# Designing a minibinder against a PadR family regulator

The target, a DNA-binding PadR family transcriptional regulator from the Terrabacteria group: MSRELPKNDLPTLILAVLADGPRHGYAIARSIEARSEGMLTAREGTLYPALRQLESDTFIESLWEHPVSGPARKVYRLTETGRAECAQRVAAWQKYAAAFGAIVGGKTNEQPA

The starting minibinder, 69 residues long: MNLTPEERRRLAAYERILAELTEAVRASGDPEERRALKFQMMQVIEDIKEGVDVDEEYLERLRREVRAL

Predicted starting complex, target first:
């Protein structure tokens, strides 16, 4: 059973996907679903507001690609500011995940207060 | 809907893109390609919402049409 991503989690995942290169919106959604082995989905109604906010904040930008055949596609990529923001958010999340894991993993890093 | 001339031109351009995407979906037998095209159609509908002062009934009609493809 897949779960729709909470709004606060999705922007970091979008930035992380785009760190691997430019992608159109469907490819972003597919990458999130595939990398989470189907546990997370990013549908249009959730994905586009997040993309719009990231673009408004200048962390990503978009351009229309015009392939030789077929309709134009809107492709997103990280800006320089977005790359820095992505690194910062990923690092913060990794610290949180490590702290969470230490508590719930059955062993704590025992240190005197 | 009470659109300015610029908004009407912008809407017409978006509607042409939607028509092209519709034809691409109908011509595609590849389920992954069809999903990607329909996803892009939803993106165009959201661009209309943000860039043209249309009512929500118009937008929801377009969304229903995409879902029916």

The site includes the target's helical residues Tyr26, Arg30, Glu44, Tyr48 and Arg52, strand residues Trp64, Arg73, Lys74 and Tyr76, and loop residues His24, His66, Pro71 and Ala72. The binder meets it with two helices, mainly the second. Every structure and outcome here is computed, not measured. Each round mutates the working design, the best so far, and is compared with it.

## The binder's second helix

The binder's Phe39 nestles among the target's Gly25, Tyr26, Ala29, Glu44, Leu47 and Tyr48. What does F39K do? Predicted affinity falls sharply, and the variant cannot be placed reliably. A flexible, charged lysine probably substitutes poorly for a ring in this largely nonpolar pocket.

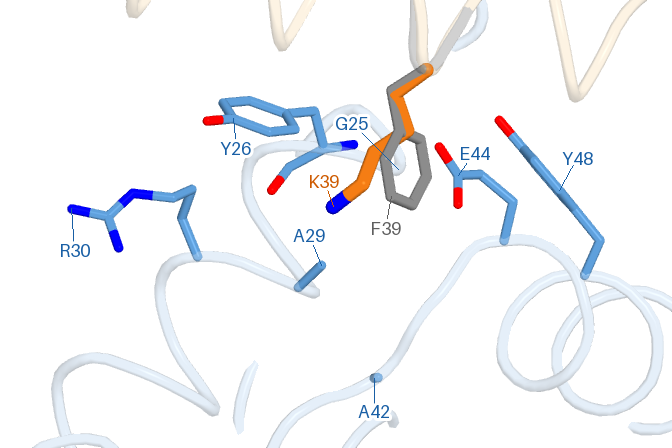
F39K laid onto the earlier pose near the target's Tyr26, Glu44 and Tyr48, with the old side chain gray, the new one orange and target residues blue. Each close-up shows one of several predicted models, with close polar atoms joined by dashes; a bond that most other predictions lack is treated as absent in the text.

The binder's Asp47 forms salt bridges with the target's Arg52 and Lys74. How does D47N fare? It ranks far worse, with no dependable binding arrangement. Asparagine keeps the size but removes the charge, so the charge likely matters.

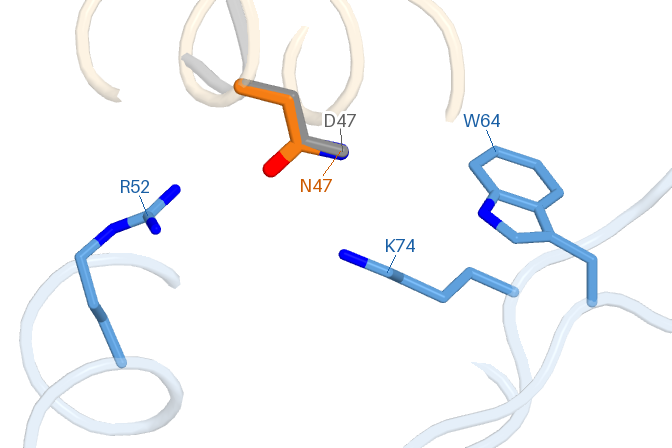
D47N laid onto the earlier pose, with the target's Arg52, Trp64 and Lys74.

The binder's Met42 rests against the target's Glu44. What follows from M42R? Predicted affinity rises, and this becomes the working design. Arginine keeps the contact and adds a salt bridge, a plausible source of the gain. The binder's Asp47 also gains a hydrogen bond to the target's Trp64, while its Gln40 loses one to the backbone of Ala72.

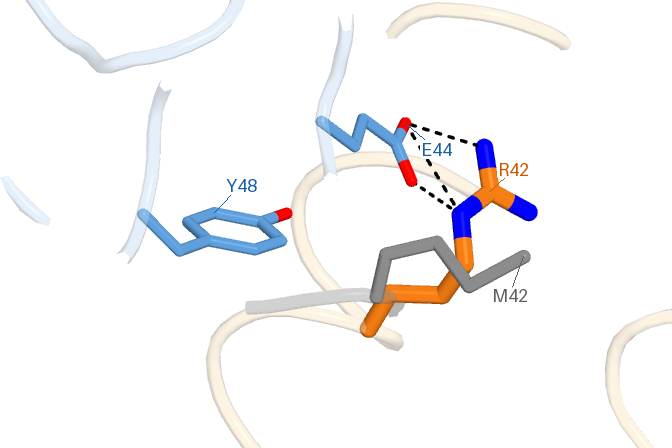
M42R with the target's Glu44 and Tyr48.

With the binder's Arg42 now paired with the target's Glu44, what does R42Y bring? The variant is far inferior by the score. Tyrosine touches the target's Glu44 and Tyr48 without a salt bridge, and among other shifts the binder's Ile17 loses contact with the target's Trp64 and Ala72. The bulky ring may nudge the whole binder out of position.

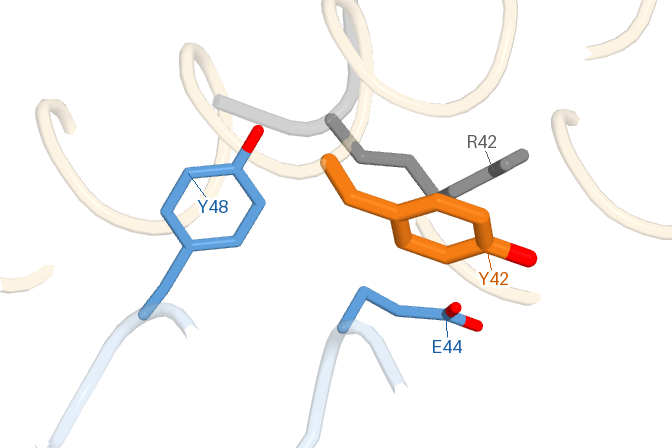
R42Y with the target's Glu44 and Tyr48.

The binder's Glu50 makes a salt bridge with the target's Arg52. What is the effect of E50P? It is predicted to be very harmful, and the binder's placement becomes uncertain. Proline removes the charge and lacks the backbone hydrogen that helices rely on; either could be responsible.

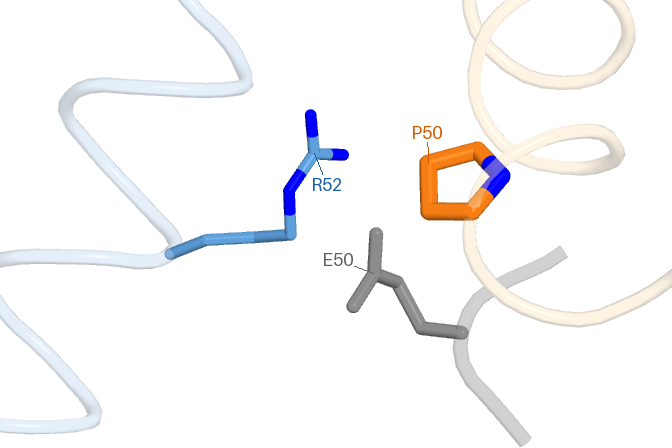
E50P with the target's Arg52.

The binder's Glu32 hydrogen-bonds to the target's Tyr26 and pairs with Arg30. How does E32W compare? Predicted affinity decreases. Tryptophan lies against both residues but makes neither polar interaction, suggesting that mere contact is a poor substitute here.

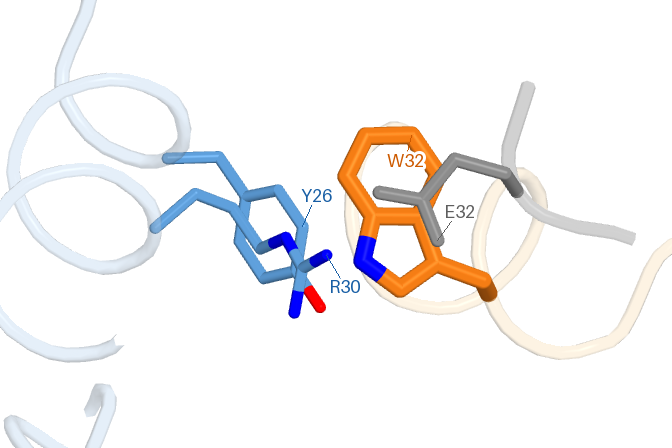
E32W with the target's Tyr26 and Arg30.

The binder's Phe39 still sits among the target's Gly25, Tyr26, Glu44, Leu47 and Tyr48. What happens with F39R? It ranks much worse and yields no trustworthy complex. As with lysine, the pocket seems ill suited to a positive side chain, despite the nearby glutamate.

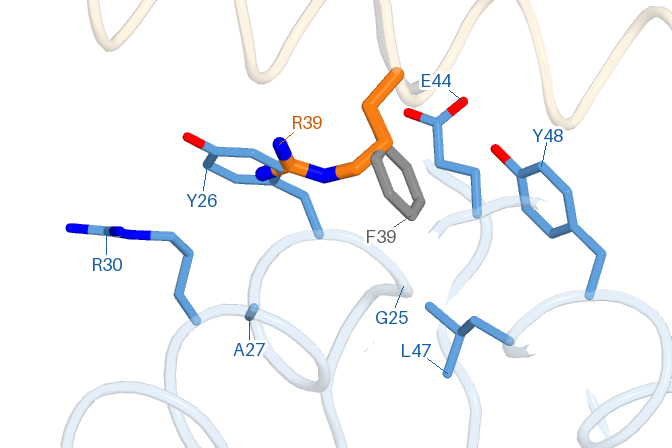
F39R laid onto the earlier pose, with the target's Tyr26, Glu44, Leu47 and Tyr48.

The binder's Arg35 leans on the target's Tyr26. What does R35F change? This variant is inferior by the score. Phenylalanine touches the same tyrosine, so the contacts do not explain the drop.

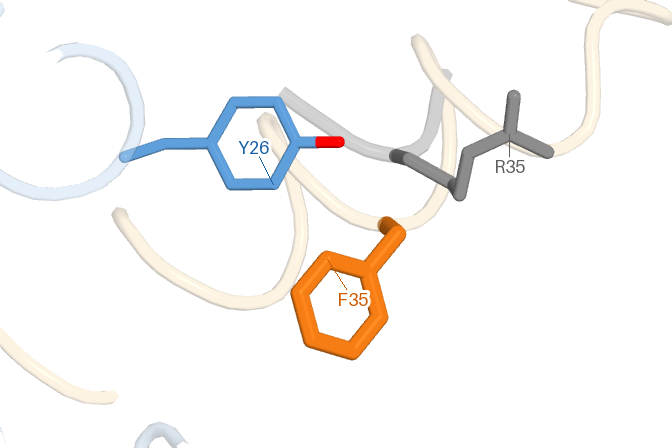
R35F with the target's Tyr26.

## Across both binder helices

On the binder's first helix, Ile17 contacts the target's Trp64 and Ala72. How does I17V perform? Predicted affinity falls. Valine, one carbon smaller, keeps Ala72 but no longer reaches Trp64. That loss probably outweighs a new hydrogen bond from the binder's Asp47 to the target's Tyr48.

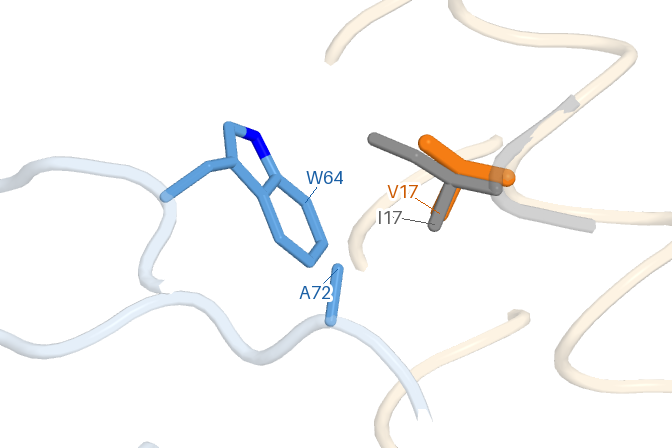
I17V with the target's Trp64 and Ala72.

On the second helix, the binder's Arg42 pairs with the target's Glu44, and its Val44 touches the target's Trp64. What comes of R42S/V44L? The pair ranks about level and is not kept. Serine only grazes the glutamate, while leucine maintains the tryptophan contact. Either the salt bridge is dispensable or leucine offsets its loss; this round cannot tell which.

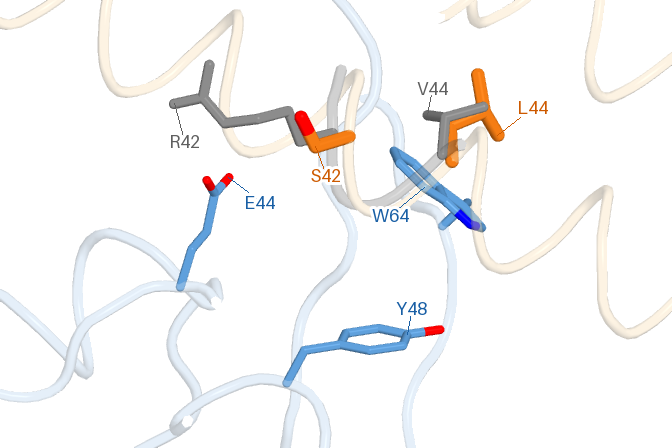
R42S/V44L with the target's Glu44, Tyr48 and Trp64.

The binder's Ala24, on the first helix, sits against the target's Pro71. What does A24K do? The mutation is predicted to be harmful. Lysine retains that contact, leaving no clear cause, though a long, charged chain may suit this nonpolar spot less well.

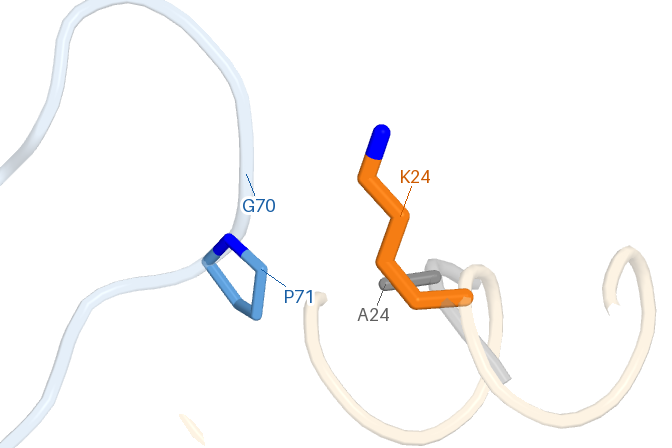
A24K with the target's Gly70 and Pro71.

## Facing the target's Tyr26, Tyr48 and strands

The binder's Arg35 still adjoins the target's Tyr26. How does R35E fare? Predicted affinity is about unchanged, and arginine stays. Glutamate keeps the tyrosine contact but lies near the like-charged Glu44 of the target, and the binder's Glu50 loses its bridge to Arg52. Since either charge is tolerated and phenylalanine is less so, position 35 may simply prefer a polar residue.

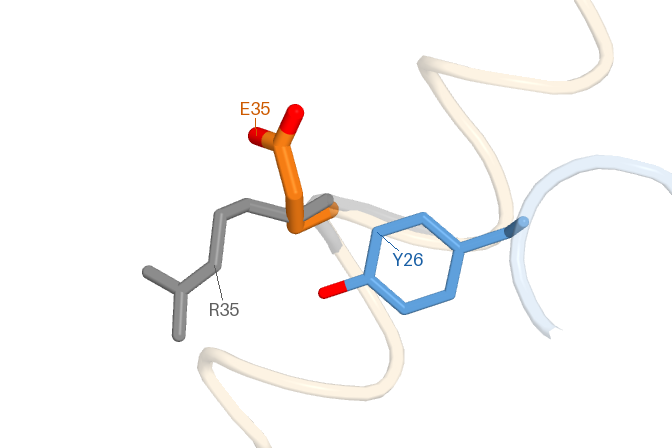
R35E with the target's Tyr26.

The binder's Ala36 touches the target's Tyr26, and its Glu46 touches the target's Tyr48. What results from A36E/E46Y? The variant is superior by the score and becomes the working design. Glu36 keeps the Tyr26 contact, hydrogen-bonds to the target's His24 and forms a salt bridge with Arg73. Tyr46 spans the target's Tyr48 and Arg52. Both the charge pairing and the broader ring contact could help, so neither mutation can be credited alone.

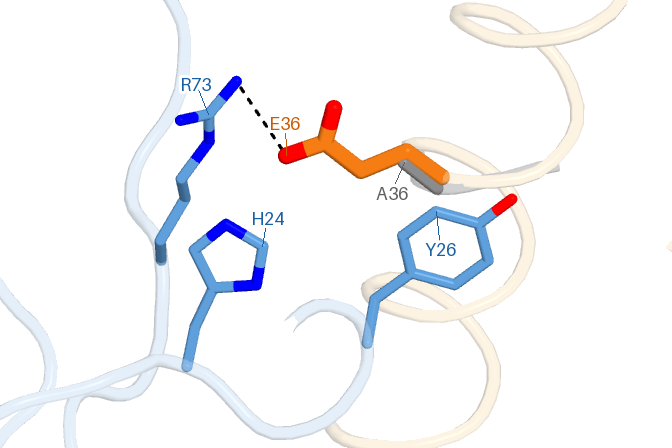
A36E with the target's His24, Tyr26 and Arg73.

The binder's Gln43 contacts the target's Tyr48, Trp64 and Lys74 and hydrogen-bonds to Tyr76. What is the effect of Q43L? It is predicted to be harmless but no better, so glutamine stays. Leucine touches the first three residues without bonding to Tyr76, suggesting that filling this space matters more than that bond.

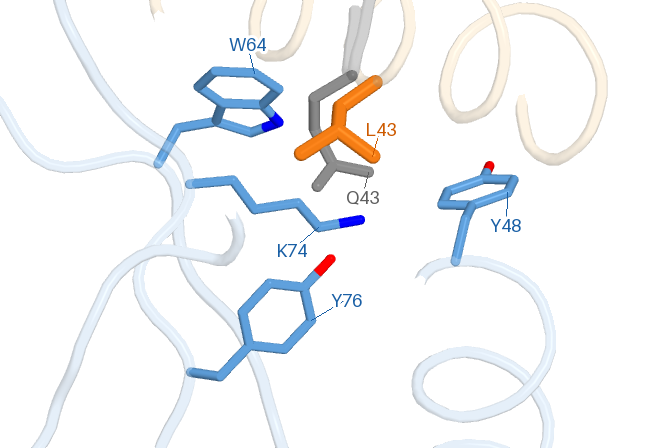
Q43L with the target's Tyr48, Trp64, Lys74 and Tyr76.

The binder's Glu32 engages the target's Tyr26 and Arg30, while its Gln40 hydrogen-bonds to the target's His24 and touches Arg73. How does E32Y/Q40R compare? Predicted affinity decreases steeply, and no reliable complex emerges. Tyrosine gives up a salt bridge, and arginine brings positive charge toward the target's Arg73 and Lys74. Either or both could be the cause.

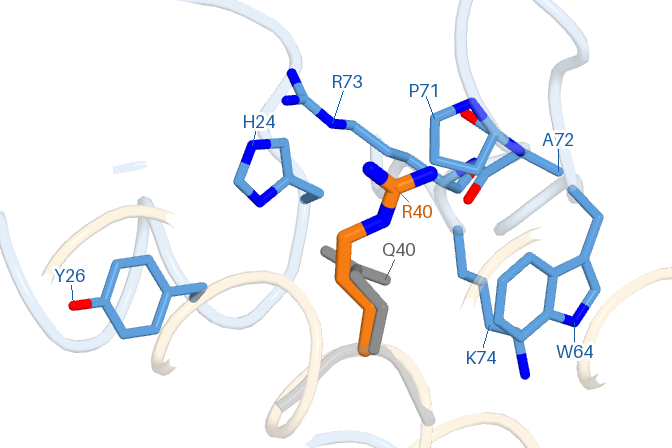
Q40R laid onto the earlier pose, with the target's His24, Arg73 and Lys74.

The binder's Gln40 remains beside the target's His24 and Arg73. What does Q40E bring? It ranks better and is carried forward. Glutamate lies against the target's Trp64 and Arg73 and hydrogen-bonds to the backbone of Lys74, while the binder's Glu20 gains contact with the target's His66. Negative charge probably suits this basic patch, although Glu40 forms no salt bridge.

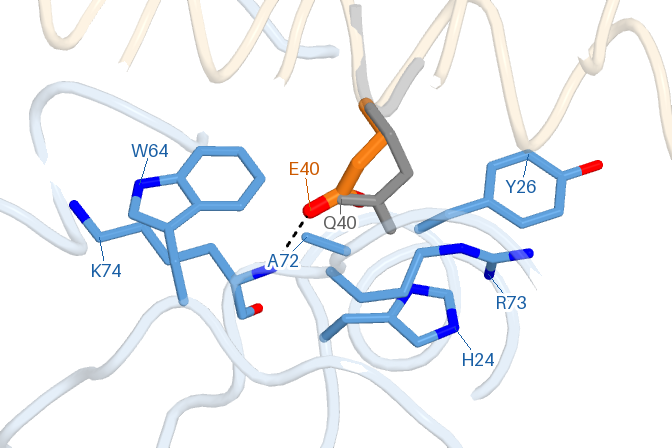
Q40E with the target's His24, Trp64, Arg73 and Lys74.

## What the target wants

The best design carries A36E/Q40E/M42R/E46Y, ranks far better than the start and has a confidently predicted interface: MNLTPEERRRLAAYERILAELTEAVRASGDPEERRELKFEMRQVIYDIKEGVDVDEEYLERLRREVRAL

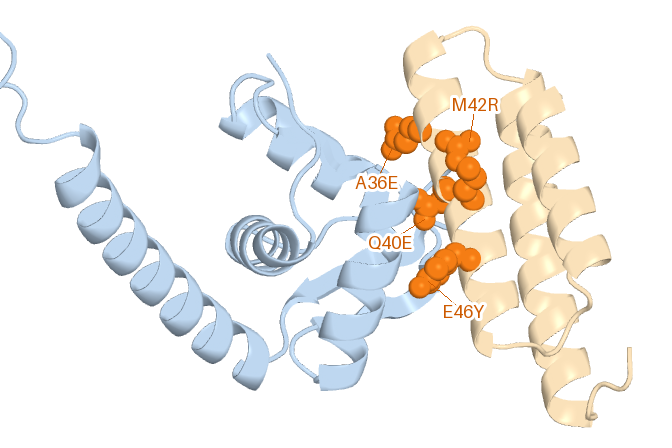
The final complex, with the target pale blue, the binder pale orange and the side chains that differ from the start as orange spheres.

The predictions favor a nonpolar anchor surrounded by well-matched charges. The binder's Phe39 fills the pocket between the target's Tyr26 and Tyr48, its Ile17 reaches Trp64, and its small Ala24 suits Pro71. Acidic binder residues face the target's basic ones: Glu32 by Arg30, Glu36 and Glu40 by Arg73, Asp47 by Lys74, and Glu50 by Arg52. The support for Glu36 is shared with the binder's Tyr46, which covers the target's Tyr48 and Arg52.

Opposite the target's Glu44, arginine is preferred to methionine at binder position 42, though serine is tolerated when leucine occupies binder position 44. Binder position 43 accepts glutamine or leucine, and 35 accepts arginine or glutamate.

In the binder, the predictions argue against positive charge at 39, lysine at 24, neutralizing Asp47, shortening Ile17, proline at 50, and the aromatic rings tried at 32, 35 and 42. Arginine at 40 is also suspect, though it appears only alongside another mutation.